Student: What chemical problem does this site pose for a binder?

Tutor: The target, a DUF3194 domain-containing protein from Thermoprotei, presents helices where acidic and basic side chains lie among hydrophobic ones. Our nanobody has to cover the greasy parts while accommodating the charges beside them. All structures and binding outcomes here are computed, not measured.

Student: Here are the sequences, numbered sequentially rather than by an antibody scheme.

Target: MFVDKKESSIISLNLDLEKIDENVLSEIIFDAEEIIRQYIVKEVGDKLVSDLNITIIVDKNDKITFTIDVAFSAPKFLEMEYDNIIDNAIRNAAKVIEERLMMYVKK

Starting nanobody: DVQLVESGGGLVQPGGSLRLSCAASESAFFNLVTAWYRQGPGEQRELVAVINSRGSANYADSVKGRFTISRDNAKNMVYLLMSNLRPEDTAVYYCNRPAYTPWGQGTQVTVSS

Here is the predicted structure of the unmutated complex.
């Protein structure tokens, strides 16, 4: 069974965008992806998840927008709420993204 | 759920050093991002330092150059080495892994002459 979900998030923090360069964004993306992967593997089962693809796109203008797309295959007979699992994984990633960005909030 | 336990706080004079420890109650998922926070009297909890599974660290400007976050994956430990401590570093210090853990009890650091 193939499951795919895309969600965009606009973070409404008062950020110092000049301090948030490509290296900072790359580390945030890496952390967010790691959280999603570990969550899905934990909830579904490492040997039961296949073709796990996590795409995180960052658009930095006058705001920072993160778009997260998660897709994977798992056995249909498990009867799991896969949409809810992806929603929770993305929510956990959003927490990590916000936490990492808090160091760059203007005073 | 993984529980994180903070330790290593204490009373120290200005200019002194302390090493805080963050221990997990279970050894699952050694490669999680981990962060240190602190909360002073009447203040909101603030992020101090963060380290990811690759060992990449970031620091709040207020502690940059004085504090060092590190990890020992074999022991499932994260540390915060605090040097050149100042009275304004007085706070309860907490470690947390985003998305997984409730806040622990914290460990009190008091910098006083």
């Amino acid at each position: 069974m193939f499951v795919d979900k895309k969600e965009s998030s606009i973070i409404s923090l008062n950020l110092d965008l000049e301090k948030i360069d490509e290296n900072v964004l790359s580390e945030i993306i890496f952390d967010a992806e790691e959280i999603i992967r570990q969550y899905i593997v934990k909830e579904v089962g490492d040997k039961l998840v296949s073709d796990l693809n996590i795409t995180i796109i960052v658009d930095k203008n006058d705001k920072i927008t993160f778009t997260i797309d998660v897709a994977f295959s798992a056995p249909k007979f498990l009867e799991m709420e896969y949409d809810n699992i992806i929603d929770n994984a993305i929510r956990n990633a959003a927490k990590v993204i916000e936490e990492r960005l808090m160091m760059y909030v203007k005073k | 759920d993984v529980q994180l336990v903070e330790s290593g706080g204490g009373l120290v004079q200005p200019g002194g050093s302390l090493r805080l420890s963050c221990a997990a109650s279970e050894s699952a998922f050694f490669n999680l991002v981990t962060a240190w926070y602190r909360q002073g009297p009447g203040e909101q909890r603030e992020l101090v330092a963060v380290i990811n599974s690759r060992g990449s660290a970031n620091y709040a400007d207020s502690v940059k150059g004085r504090f060092t976050i590190s990890r020992d994956n074999a022991k499932n430990m994260v540390y915060l080495l605090m040097s050149n401590l100042r009275p304004e570093d007085t706070a309860v210090y907490y470690c947390n892994r985003p998305a997984y853990t409730p806040w622990g009890q914290g460990t009190q650091v008091t910098v006083s002459s």

In what direction, if any, would V33E move binding?

Tutor: Downward, by prediction. The binder's V33, in CDR1, rests against target D31, and with glutamate no reliable pose emerges. A charged group may be hard to fit there, especially beside another acid. The starting design remains the baseline.

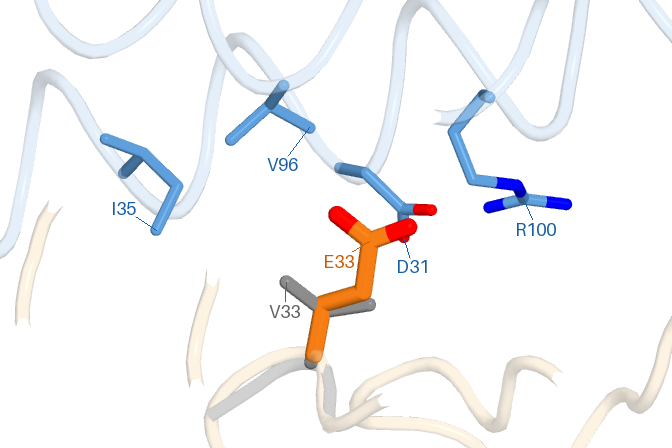
V33E overlaid on the earlier pose near target D31, I35, V96 and R100, with the old side chain gray, the new orange and target residues blue. Dashes in these pictures mark polar contacts in a single prediction; the text follows the consensus of the predictions, so the two can differ.

Student: Would dropping N58E mean missing a better binder?

Tutor: Yes, keep it; predicted binding is far better. In CDR2, asparagine hydrogen-bonds to target R100 and lies against M103. Glutamate trades these for a hydrogen bond to target Y104, while binder S56 goes from hydrogen-bonding with target E27 to simply touching it. The longer reach and charged acceptor plausibly suit the tyrosine hydroxyl. This candidate becomes the baseline.

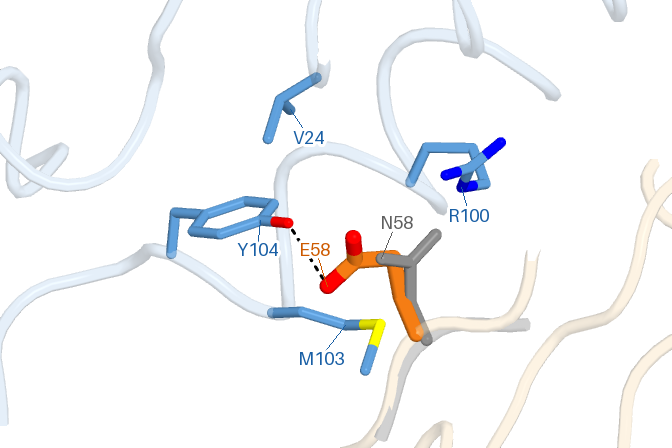
N58E with target V24, R100, M103 and Y104.

Student: True or false: V50I would boost affinity.

Tutor: False; predicted affinity goes down. This CDR2 valine sits against target R100, and isoleucine also reaches M103. CDR1 gains some packing, but the salt bridge from binder D61 to target K19 disappears. The extra bulk may shift how the nanobody sits, so valine stays.

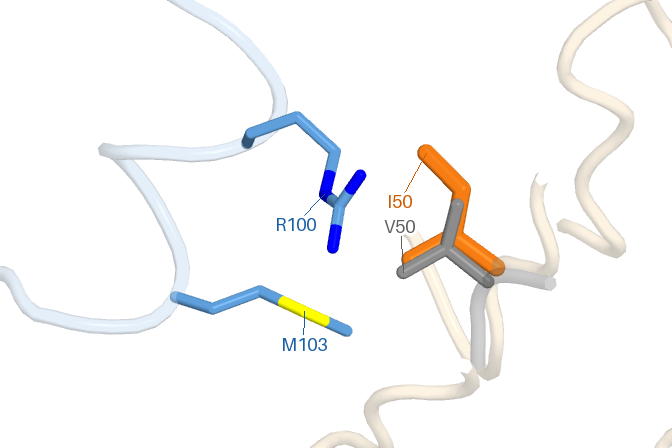
V50I with target R100 and M103.

Student: Which way would N52P move binding?

Tutor: Sharply downward in the model. The binder's N52, in CDR2, hydrogen-bonds to target E27 and D31. Proline cannot donate hydrogen bonds and constrains the backbone, either of which could explain why this candidate has no dependable pose.

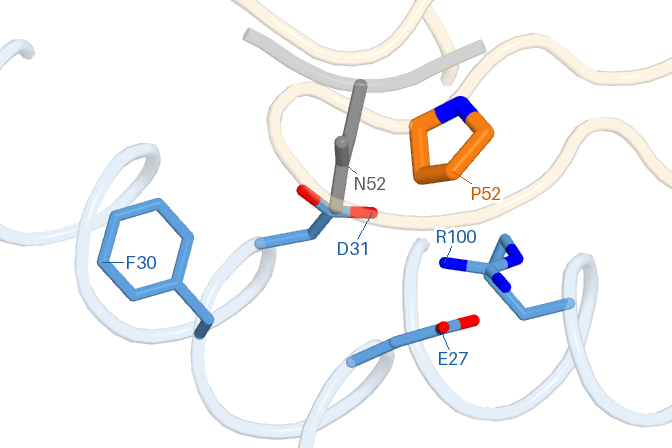
N52P with target E27, F30, D31 and R100.

Student: I'm tempted to drop L32Q. Would I miss a better binder?

Tutor: No, it is predicted to bind about the same. Leucine in CDR1 leans on target E34 and Q38, whereas glutamine hydrogen-bonds to Q38. The polar contact seems to offset the lost packing, and the baseline keeps leucine.

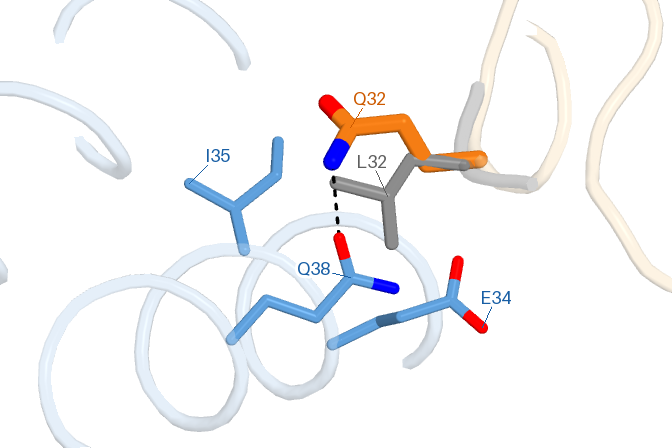
L32Q with target E34, I35 and Q38.

Student: True or false: V33N would raise affinity.

Tutor: False; computed affinity falls steeply. Valine's fit against target D31 gives way to no credible pose. Asparagine is neutral, so charge repulsion cannot be the whole story here; the position seems to favor a compact nonpolar group.

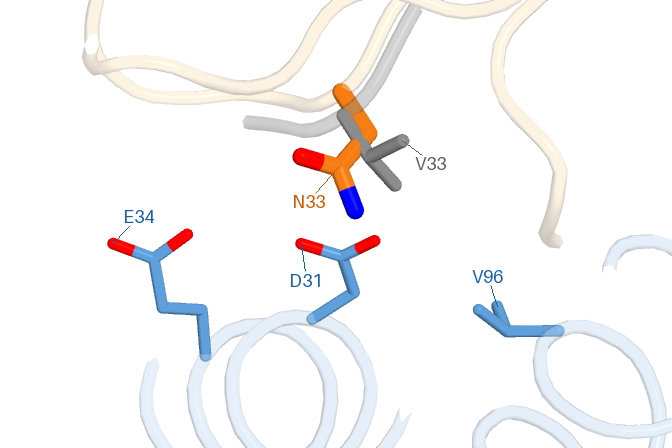
V33N overlaid on the earlier pose near target D31, E34 and V96.

Student: Where would E58I take binding?

Tutor: A long way down, the prediction says. Isoleucine cannot reproduce glutamate's hydrogen bond to target Y104, and the complex's arrangement becomes uncertain. That suggests polarity matters here, even with target M103 nearby.

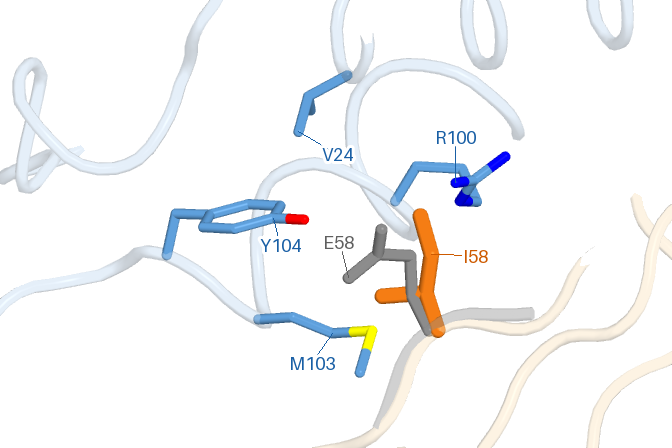
E58I overlaid on the earlier pose near target V24, R100, M103 and Y104.

Student: Would skipping R54I cost me a better binder?

Tutor: No, drop it; predicted binding declines severely. This CDR2 arginine forms a salt bridge with target E27 and lies against F30. Isoleucine is greasy but short and uncharged, which may be why no convincing pose results.

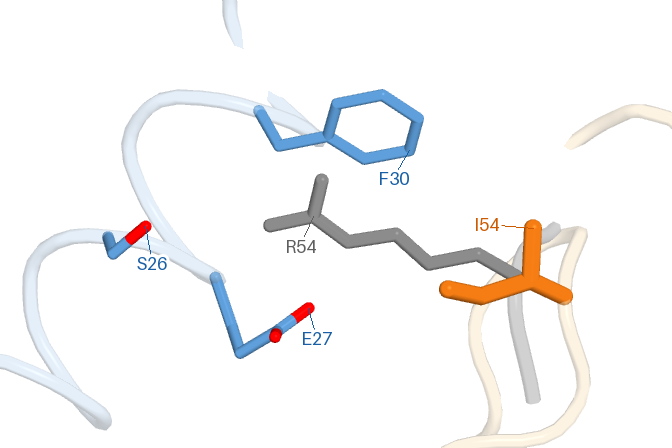
R54I overlaid on the earlier pose near target S26, E27 and F30.

Student: True or false: R54Y would strengthen binding.

Tutor: False; it is expected to be much weaker, again without a trustworthy pose. A ring could in principle meet target F30, but it cannot form the salt bridge with E27. Both replacements point to arginine's combination of charge and reach.

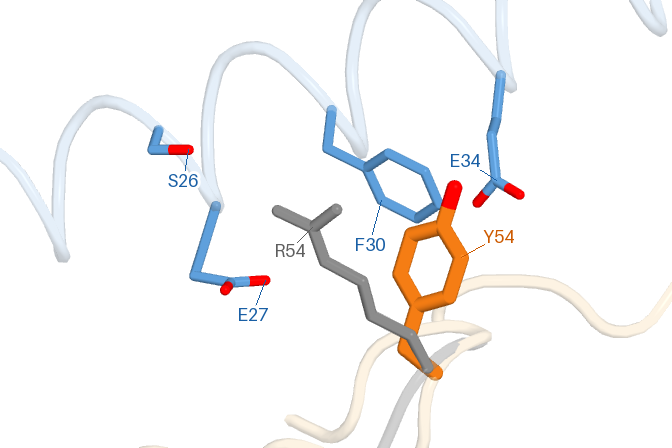
R54Y overlaid on the earlier pose near target S26, E27, F30 and E34.

Student: In what direction would V33H move binding?

Tutor: Far downward, as modelled. Histidine gives up valine's contact with target D31, instead touching V96 and hydrogen-bonding to E99. Some packing appears elsewhere, but binder D61 loses its salt bridge to target K19, and binder S56 leaves target E27. The larger polar ring probably unsettles the fit, so the baseline stands.

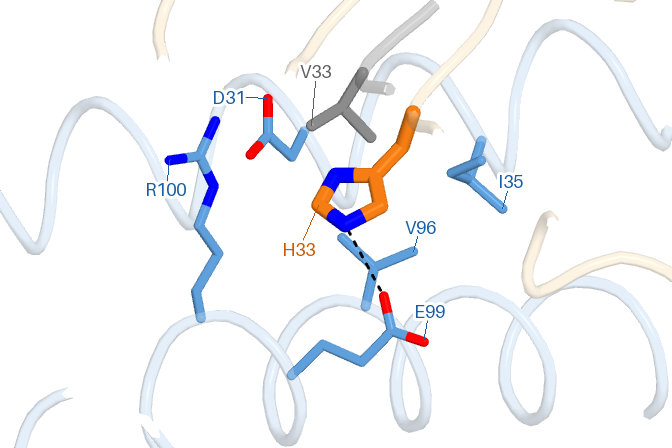
V33H with target D31, I35, V96, E99 and R100.

Student: If I leave out P98I, do I miss a better binder?

Tutor: Yes, keep it; predicted binding improves. Proline in CDR3 touches target V96, and isoleucine covers both V96 and E99. Binder L32 also gains contact with target I35, and binder A99 with target V96. Fuller hydrophobic packing, perhaps with a freer backbone, is the likely reason. The baseline now carries N58E and P98I.

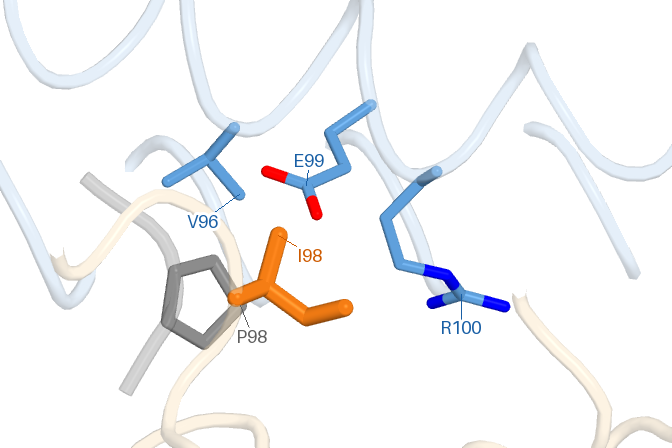
P98I with target V96, E99 and R100.

Student: True or false: E58V would boost affinity.

Tutor: False; modelled affinity drops heavily. Valine settles against target M103 but has no hydrogen bond to Y104. Among other shifts, binder A99 loses its backbone hydrogen bond to target E99. As with isoleucine, a hydrophobic group seems a poor substitute for the carboxylate.

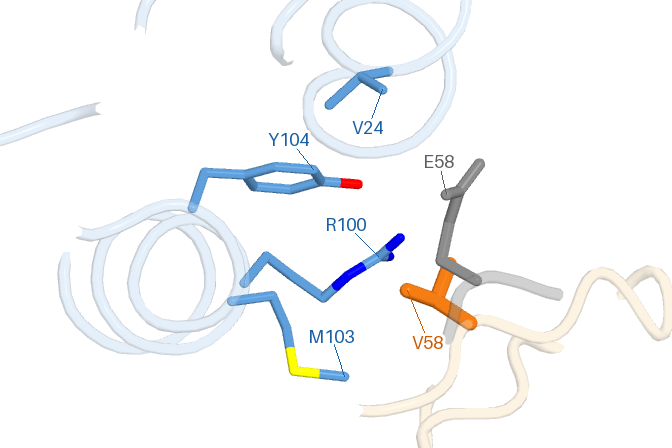
E58V with target V24, R100, M103 and Y104.

Student: How would binding shift with N52D?

Tutor: Strongly downward, by prediction, with no reliable pose. Aspartate keeps asparagine's shape but replaces its hydrogen-bond donor with a negative charge facing target E27 and D31. Together with proline, this suggests the donor is what counts.

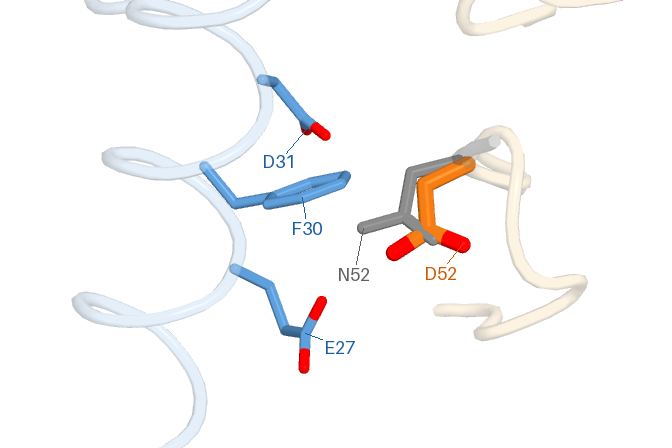
N52D overlaid on the earlier pose near target E27, F30 and D31.

Student: Would discarding L32I mean losing a better binder?

Tutor: No; computed binding declines. Leucine now spans target E34, I35 and Q38, while isoleucine only grazes Q38. A little packing is added elsewhere, but binder A99's backbone hydrogen bond is lost. Branching next to the backbone may suit this spot less than the shape leucine and glutamine share.

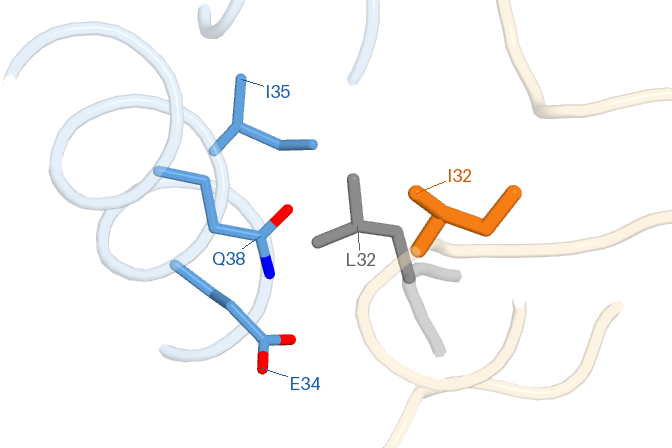
L32I with target E34, I35 and Q38.

Student: True or false: S56Y would improve affinity.

Tutor: False; predicted affinity goes down. Serine and tyrosine both touch target E27 from CDR2, so the ring finds no new partner. Binder E58 packs closer to target Y104, but binder A99 loses its contact with target V96 and its backbone bond to E99. The contacts don't explain how that change reaches CDR3. Serine stays.

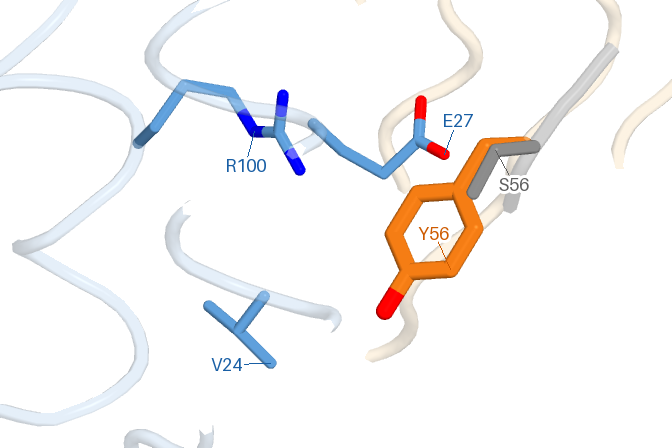
S56Y with target V24, E27 and R100.

Student: Which direction does A99I send binding?

Tutor: Steeply downward in the prediction. This CDR3 alanine touches target K95 and V96, and its backbone hydrogen-bonds to target E99. Isoleucine adds contacts with target I35 and N92, and binder Y100 gains a hydrogen bond to N92, but the backbone bond goes. The bulk may push the loop out of position.

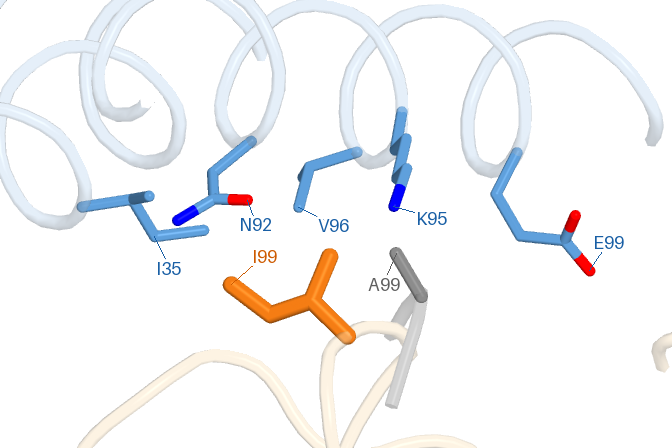
A99I with target I35, N92, K95, V96 and E99.

Student: Which design comes out best overall?

Tutor: The one with N58E and P98I. It is predicted to bind far better than the start, with a confidently modelled interface.

Its sequence: DVQLVESGGGLVQPGGSLRLSCAASESAFFNLVTAWYRQGPGEQRELVAVINSRGSAEYADSVKGRFTISRDNAKNMVYLLMSNLRPEDTAVYYCNRIAYTPWGQGTQVTVSS

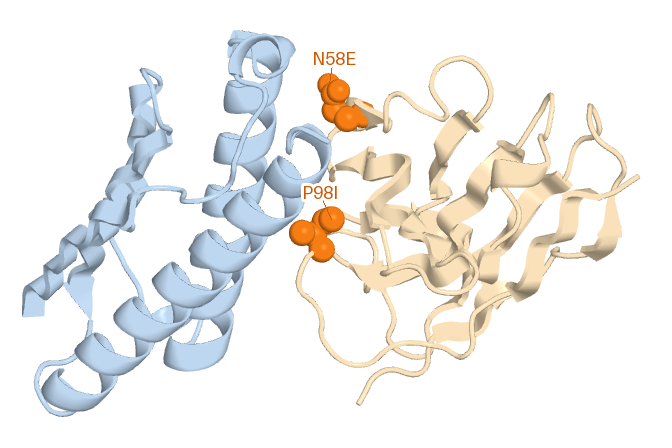
The final complex, with the target pale blue, the binder pale orange and the mutated side chains as orange spheres.

Student: So what does this target want from a binder?

Tutor: The predictions favor precise polar pairing in CDR2: asparagine at 52 donating to target E27 and D31, arginine at 54 meeting target E27 and F30, and glutamate at 58 accepting from target Y104. In CDR3, they favor isoleucine at 98 over target V96 and E99, followed by a small alanine whose backbone can bond to that glutamate. Valines suit binder positions 33 and 50, serine suits 56, and 32 takes leucine or glutamine.

The model also keeps binder Y37 bonded to target E99, binder S53 to target E34 and binder D61 to target K19, with binder L47 against target M103, though no mutation probes these directly.

The predictions argue against acids facing target E27 and D31, polar replacements at binder position 33, hydrophobic ones at 54 or 58, proline at 52, isoleucine at 32, and extra bulk at 50, 56 or 99. Added contacts often fail to help when an existing hydrogen bond or salt bridge is lost along the way.